Tuning a minibinder against RspR

The binder covers a surface of RspR, an HTH-type transcriptional repressor from Burkholderiales, made of two loop regions and the helices beside them. Prolines, leucines and other nonpolar residues lie here among charged side chains and backbone groups available for hydrogen bonding. The binder has 73 residues and three helices.

Target sequence: MVQRAQTPQRAGADTPKATLSEQAYEYLQNDLLSGAFPPGEKLKPQTLQERYGVGISPIREALMLLSCDGLVTNEGQRGFRVAEASRDDLLDILEARKKIEGELLVDAIKHGDEEWGAQITAAFYKLVHTPLPAPDDIQAANRWELAHRRFHASLISAARSAWLRRIDEQLVRHSERYRRMRFTAPLPKEALARDIVREHQELMEAVLDRDAPRARKLLLAHIDETAQVVAQLLP

Starting binder: GLLTPEEREGLTPDELAEKLKEAVLDQYGEYISQSSYEYFAFALDYFVDENPDLTPEQYDEAAEHFLFYIFLL

Co-folded model of the target and the binder:
């Protein structure tokens, strides 16, 4: 992170500086999510040191944190590997997301105020004005995925359970990994029946209207449809 | 690809972008909504503006990738 390592962190007086371990974590997480290291690949700390320009201790700490997140498998003395990917794993992740996000969404609608609604609207605006990433443009993909995560997180941000929100954040990052995988197969025909922009807009409108049953139905359908298409593209 | 190699040849990047947009409407017009198409077109125009020296095949591949995002998200 040549530019970000030199970026001032003082614009918000309460914003902490990123430590070397936090920088290594972010770099490695982005590389894992973007597919720079394929599933099952051994992650050698020395190679990561050279790649990121940080010492061995921050790298090992980042690997341990990512292992706790499930993006890396800790094999003890055998080292670390990129977590495996599979159709079954994706479907399990998405089933968990449906259960958790469905409950979080209903709770957020119950407790959200006008500021929560304004934040959702702003996040939607940013999402639809963030250019779609081209192949191999890792930074564009990171920007789009951040906007996408922020939109979905805004919908549930008024939900009161911090633990459920934390678990959901992990599940969402795992889903992102599958979305960012490279595909060589033709786009499946059923994918062509979707309108992602309208799906996000209708979901936002149902949430802002406080129509919890409709919002829940739209969210679960959105997750299911993405899952079906991505699962068909997996080896 | 959205276009054959013959359909790509001899075009400027801007001309190619317009032809790719036409191909999306011809091939996916029954499926893609106006708002998703506009987002596709926005992404393609932005990409061409930021990357003026790519091959026709690279622009076509990028356009297909944008469709995966529109339909897979």
């Amino acid at each position: 992170m040549v530019q970000r390592a030199q970026t001032p962190q003082r614009a918000g007086a309460d914003t902490p500086k990123a430590t070397l371990s936090e920088q290594a974590y972010e770099y490695l997480q982005n590389d894992l999510l973007s597919g720079a290291f394929p599933p099952g690949e051994k992650l050698k700390p020395q190679t990561l040191q050279e790649r990121y320009g940080v010492g061995i201790s921050p790298i090992r700490e980042a690997l341990m944190l990512l292992s706790c997140d499930g993006l890396v498998t800790n094999e003890g003395q055998r080292g670390f590997r990129v977590a495996e990917a599979s159709r079954d794993d994706l479907l399990d992740i998405l089933e968990a997301r449906k259960k958790i996000e469905g409950e979080l969404l209903v709770d957020a609608i119950k407790h959200g105020d006008e500021e929560w609604g304004a934040q959702i609207t702003a996040a939607f605006y940013k999402l639809v004005h963030t250019p779609l990433p081209a192949p191999d443009d890792i930074q564009a993909a990171n920007r789009w995925e951040l906007a996408h995560r922020r939109f979905h997180a805004s919908l549930i941000s008024a939900a009161r359970s911090a633990w459920l929100r934390r678990i959901d954040e992990q599940l969402v990052r795992h889903s992102e990994r599958y979305r960012r995988m490279r595909f060589t197969a033709p786009l499946p025909k059923e994918a062509l029946a979707r309108d992602i922009v309208r799906e996000h807009q209708e979901l936002m409108e149902a949430v802002l209207d406080r129509d919890a049953p409709r919002a829940r139905k739209l969210l679960l359908a959105h997750i299911d449809e993405t899952a079906q298409v991505v699962a068909q593209l997996l080896p | 690809g959205l276009l054959t190699p013959e359909e790509r040849e001899g075009l400027t990047p801007d001309e190619l972008a317009e032809k790719l947009k036409e191909a999306v409407l011809d091939q996916y017009g029954e499926y893609i909504s106006q708002s998703s198409y506009e987002y596709f077109a926005f992404a393609l125009d932005y990409f061409v503006d930021e990357n003026p020296d790519l091959t026709p095949e690279q622009y076509d591949e990028a356009a297909e990738h944008f469709l995966f995002y529109i339909f897979l998200l």

All structures and effects on binding described here are computer predictions, with no measurement behind them. Each candidate mutates the parent, the best binder so far, and is compared with it.

1. Problem: In helix 3, binder F68 rests on target F183, L187 and L233, and binder Y69 on target L132, P133 and W144. What do F68L and Y69E do together? Solution: The candidate ranks far worse, with no reliable bound structure. Lost aromatic surface and a charge beside nonpolar residues are both plausible causes.

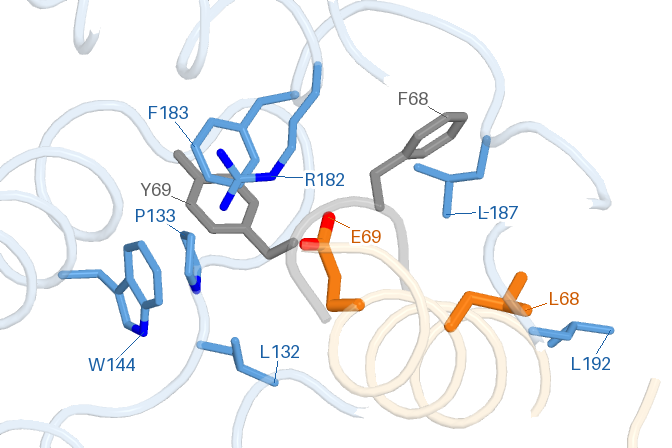
Y69E and F68L near target L132, W144, F183 and L187, with old side chains gray, new ones orange and target residues blue. These views use one predicted model apiece and draw its polar contacts as dashes; the text counts only contacts that most of the models share.

2. Problem: Binder Y28, in helix 1, lies against target L192, while binder A62, in helix 3, grazes target P135. How do Y28W and A62K fare? Solution: The pair is expected to hurt. The binder's placement becomes uncertain, so crowding by either larger side chain is only a guess.

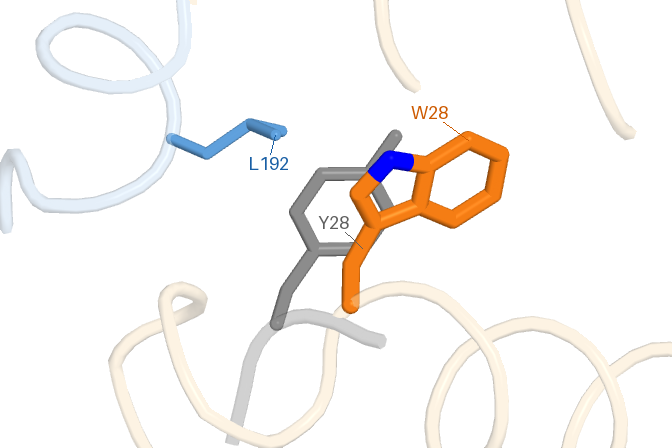
Y28W beside target L192.

3. Problem: Binder Y39, in helix 2, hydrogen-bonds to target W144 and the backbone of L127 and T130, and touches V128, L132 and V197. What follows from Y39I? Solution: It ranks worse and cannot be placed confidently. Isoleucine is nonpolar but lacks tyrosine's reach and hydroxyl, which this site probably needs.

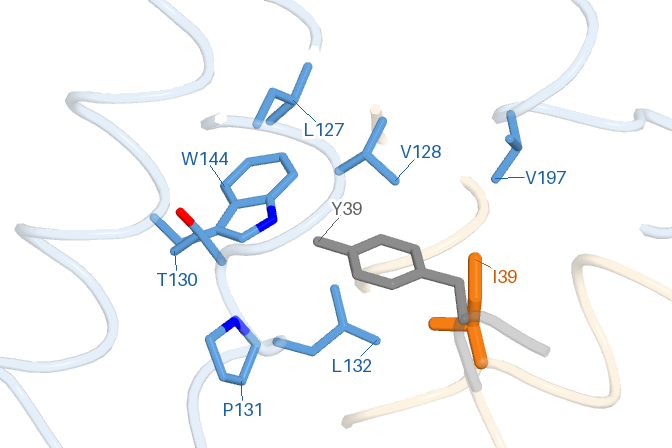
Y39I among target L127, T130, L132 and W144.

4. Problem: Binder Y28 meets target L192, and binder L72, ending helix 3, meets target F183, V229 and L233. What about Y28M with L72Q? Solution: The modelled interface deteriorates sharply, leaving no dependable arrangement. Polar glutamine may suit that nonpolar patch poorly, though the lost tyrosine could also matter.

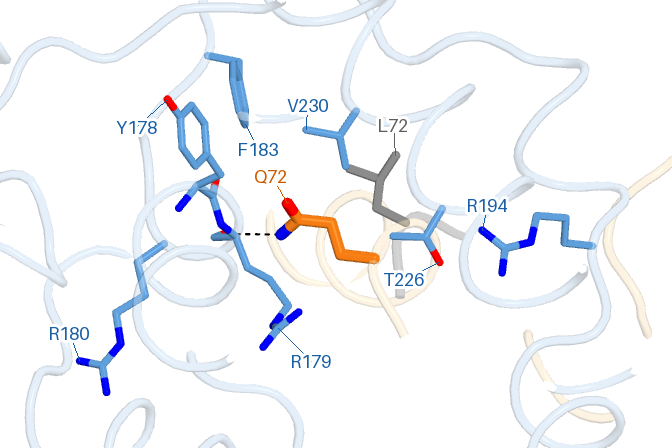
L72Q near target R179, F183 and V230.

5. Problem: In helix 3, binder F66 covers target L132, P133 and A134, while binder L67 only brushes target L187. Where do F66Y and L67F lead? Solution: This candidate ranks far worse. Without a trustworthy complex, the cost cannot be assigned to the added hydroxyl or the added ring.

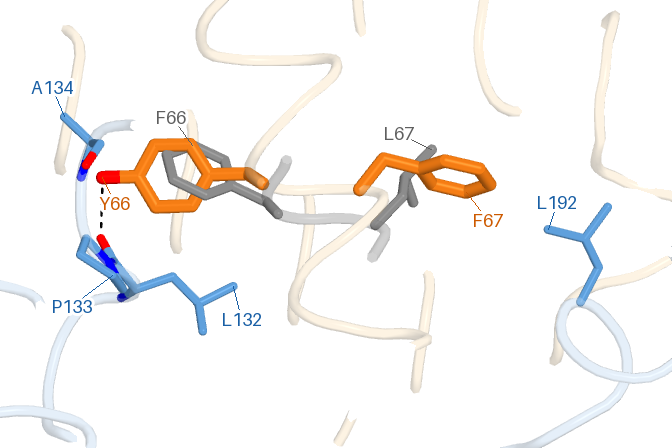
F66Y and L67F with target L132, P133, A134 and L192.

6. Problem: Binder Y39 holds its hydrogen bonds, and one turn along, binder F42 leans on target H129 and P131. What happens with Y39R and F42R? Solution: The modelled interface deteriorates. Binder R39 still touches target L132 and V197 but loses those bonds, and R42 finds no lasting partner. Flexible, charged arginines seem poor substitutes for these rings.

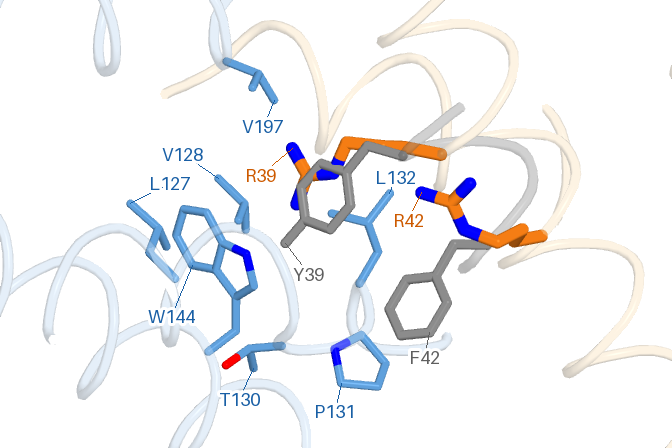
Y39R and F42R near target P131, L132, W144 and V197.

7. Problem: Binder F66 lies on the target's L132 loop, and binder L72 on the patch around target F183. How do F66D and L72S compare? Solution: They are expected to hurt greatly, and no convincing complex emerges. Small polar groups probably give up nonpolar packing at both sites.

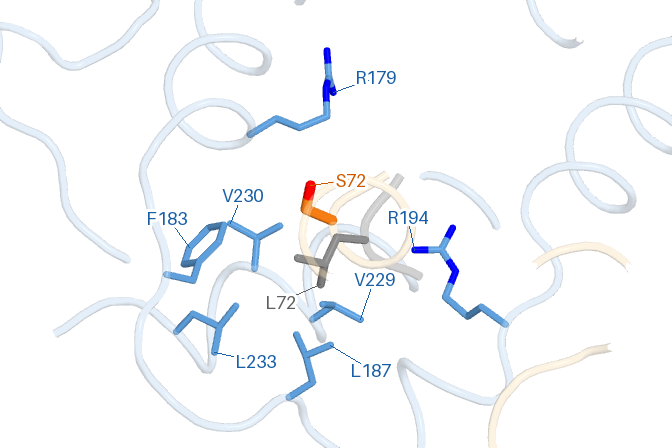
L72S facing target F183, V229 and L233.

8. Problem: Binder I70, in helix 3, touches target L132. The binder's terminal L73 contacts target W144 and I196, with backbone hydrogen bonds to H222 and T226. What do I70Q and L73G bring? Solution: The candidate ranks better and becomes the parent. Binder Q70 still touches target L132, while the G73 backbone bonds to target H148 and H222. Glycine may let the terminus settle more easily, but neither mutation is tested alone.

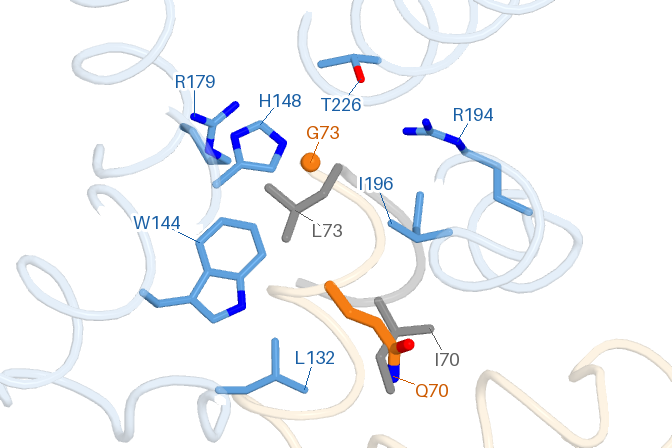
L73G and I70Q among target L132, W144, H148 and T226.

9. Problem: Binder Y31, in helix 1, rests against target K189 and L192, and binder F42 against target H129 and P131. What comes of Y31M with F42V? Solution: The modelled interface deteriorates badly. Methionine keeps both partners, whereas valine has no steady contact, suggesting that position 42 bears the cost.

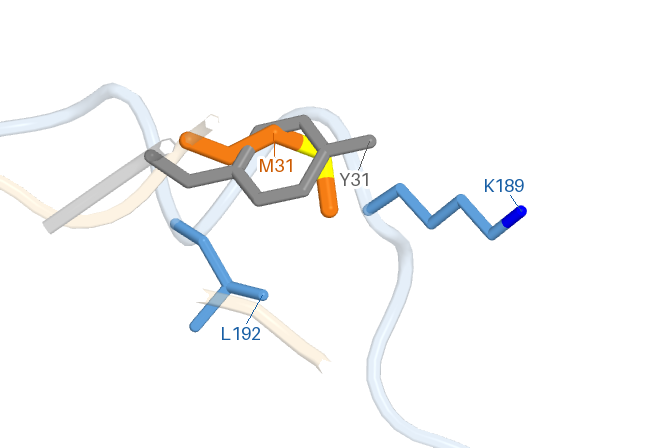
Y31M beside target K189 and L192.

10. Problem: In this parent, binder L72 lies along target R179. Does L72I matter? Solution: The ranking is essentially unchanged, and the parent stays. Isoleucine keeps target R179 and adds V230, so a similarly sized nonpolar side chain appears acceptable.

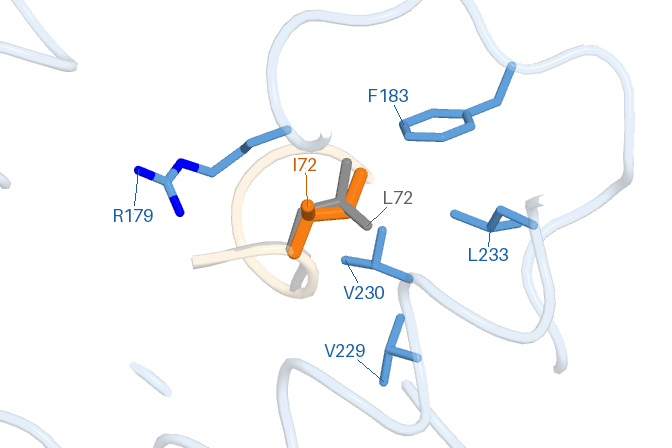
L72I near target R179, F183 and V230.

11. Problem: Binder A62 scarcely reaches target P135. What does A62F do? Solution: It ranks far worse. The ring does settle against target P135, so the contacts leave this result unexplained.

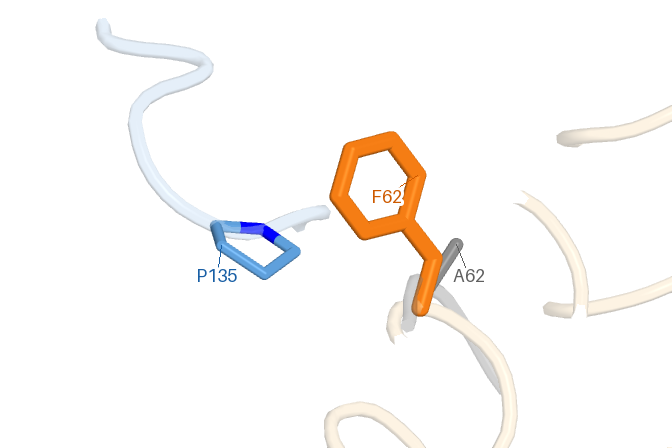
A62F beside target P135.

12. Problem: Binder E61, in helix 3, touches target P135, and binder F66 spans target L132 to A134. How do E61Y and F66Y fare? Solution: The pair is expected to hurt substantially, although both tyrosines keep those contacts. F66Y also appears in candidate 5, hinting that its hydroxyl is unwelcome, but it is never isolated.

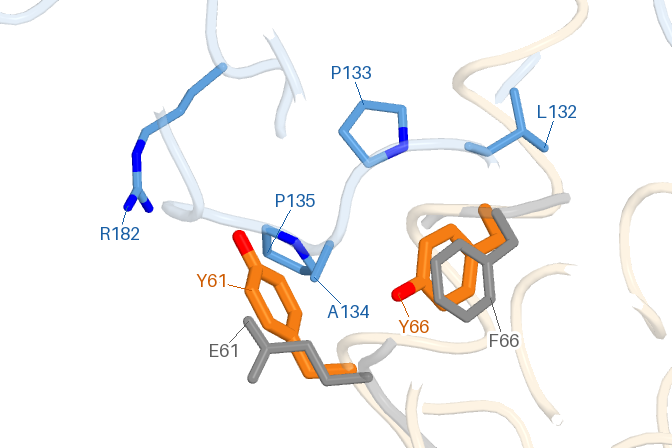
F66Y and E61Y along target L132, P133, A134 and P135.

13. Problem: Binder F42 sits against target H129 and P131. What is the effect of F42L alone? Solution: The candidate ranks far worse. Leucine makes no persistent target contact, like arginine and valine before it. The broad, flat ring seems necessary to reach the histidine and proline.

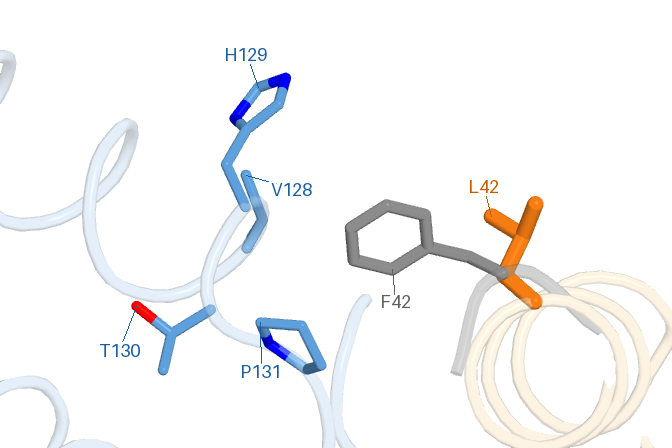
F42L near target H129 and P131.

14. Problem: Binder Y39 bonds to the target's backbone and W144, and binder Q70 touches target L132. What do Y39E and Q70F yield? Solution: The modelled interface deteriorates severely, and the binder's position is unresolved. Losing Y39 is a likely contributor, in line with candidates 3 and 6, though the new ring may share responsibility.

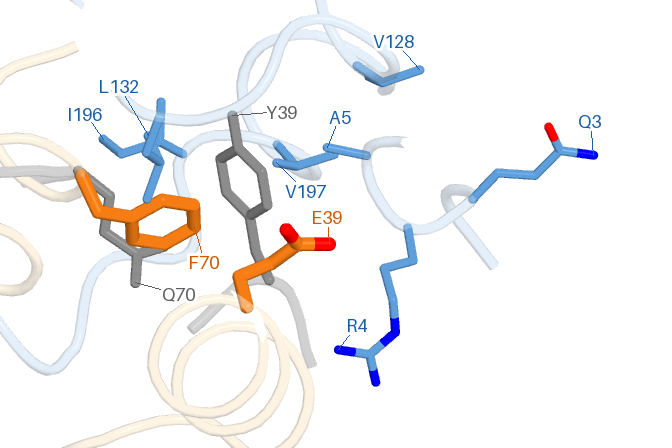
Y39E and Q70F with target V128, L132, I196 and V197.

15. Problem: Binder S36, in helix 2, lightly contacts target R194, D195 and I196. What changes with S36Q? Solution: It ranks worse. Glutamine bonds to the backbone of target L192 and R194 and touches D195, but binder F71 loses its packing against L192 and R194. The new bonds may come at the expense of a more useful contact.

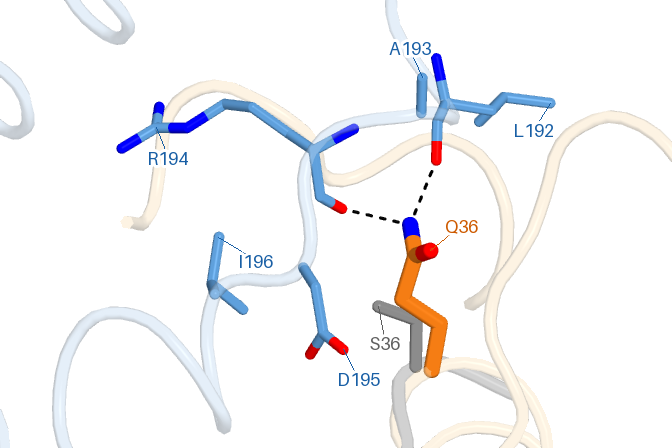
S36Q beside target L192, R194 and D195.

16. Problem: Binder F66 covers target L132, P133 and A134. How does F66I compare? Solution: The modelled interface improves, and F66I is carried forward. Isoleucine keeps target L132 and A134. Elsewhere, binder A43 gains target P131, binder Y69 gains target R179, and the binder's G73 backbone bonds to target T226. A smaller, still nonpolar residue may let its neighbours seat more closely.

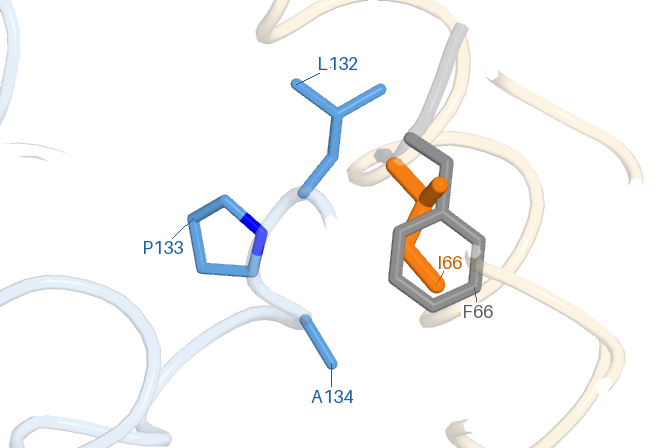
F66I against target L132, P133 and A134.

17. Problem: Binder A43, in helix 2, touches target P131 and L132, and binder L67 now meets target L192. What results from A43S with L67F? Solution: The pair is expected to help, and both join the parent. Serine keeps its contacts and bonds to the backbone of target L132, while phenylalanine stays on target L192. Helix 3 also gains contacts with target P135, F183 and A185. Either mutation could be responsible, and L67F is evidently tolerable here despite candidate 5.

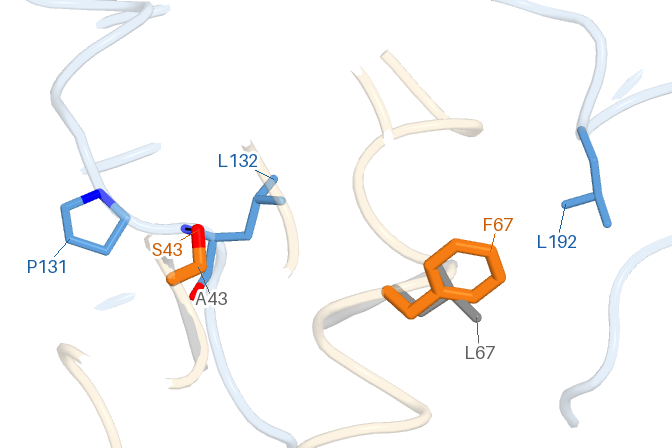
A43S and L67F with target P131, L132 and L192.

18. Problem: Binder F47, in helix 2, rests on target A134, and binder Q70 on target L132. What about F47L with Q70W? Solution: The candidate ranks far worse. Leucine only skims target A134, while tryptophan spreads over L132, I196 and V197, and binder Y39 loses target V197. Weaker packing at 47 or intrusion beside Y39 could explain the drop.

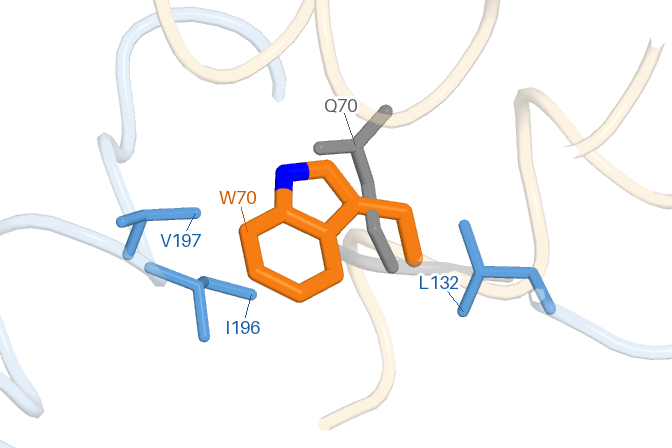
Q70W near target L132, I196 and V197.

The best design overall is candidate 17, carrying A43S, F66I, L67F, I70Q and L73G. It ranks far better than the start, and its interface is predicted with confidence.

Final binder: GLLTPEEREGLTPDELAEKLKEAVLDQYGEYISQSSYEYFAFSLDYFVDENPDLTPEQYDEAAEHIFFYQFLG

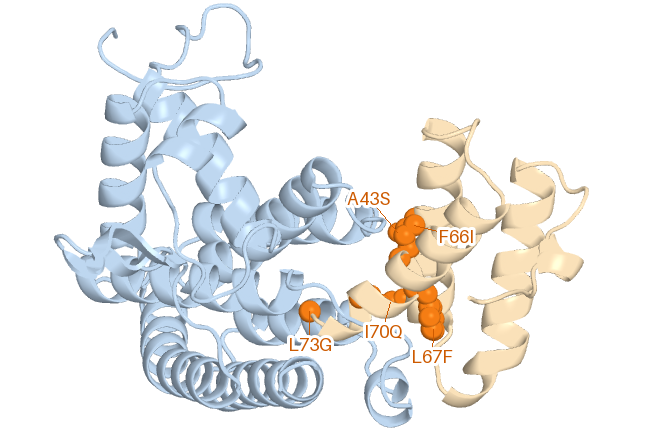
The final complex, with the target pale blue, the binder pale orange and side chains that differ from the start as orange spheres.

Along the target's L127 to P135 stretch, the predictions favor a binder with tyrosine at 39 for hydrogen bonding, phenylalanine at 42 for reach and compact, nonpolar isoleucine at 66. They also favor serine at 43 with phenylalanine at 67, and glutamine at 70 with glycine at 73, though only as pairs.

Elsewhere, the modelled interface relies on binder Y69 against target W144, binder F68 and a nonpolar residue at 72 near target F183, and binder Y28, Y31 and F71 around target L192. Small binder serines at 33, 35 and 36 supply hydrogen bonds to target R194 and D195. The predictions argue against charges replacing interface rings, polar residues at 72, and extra bulk at 36, 62 and perhaps 70, even when that bulk makes new contacts.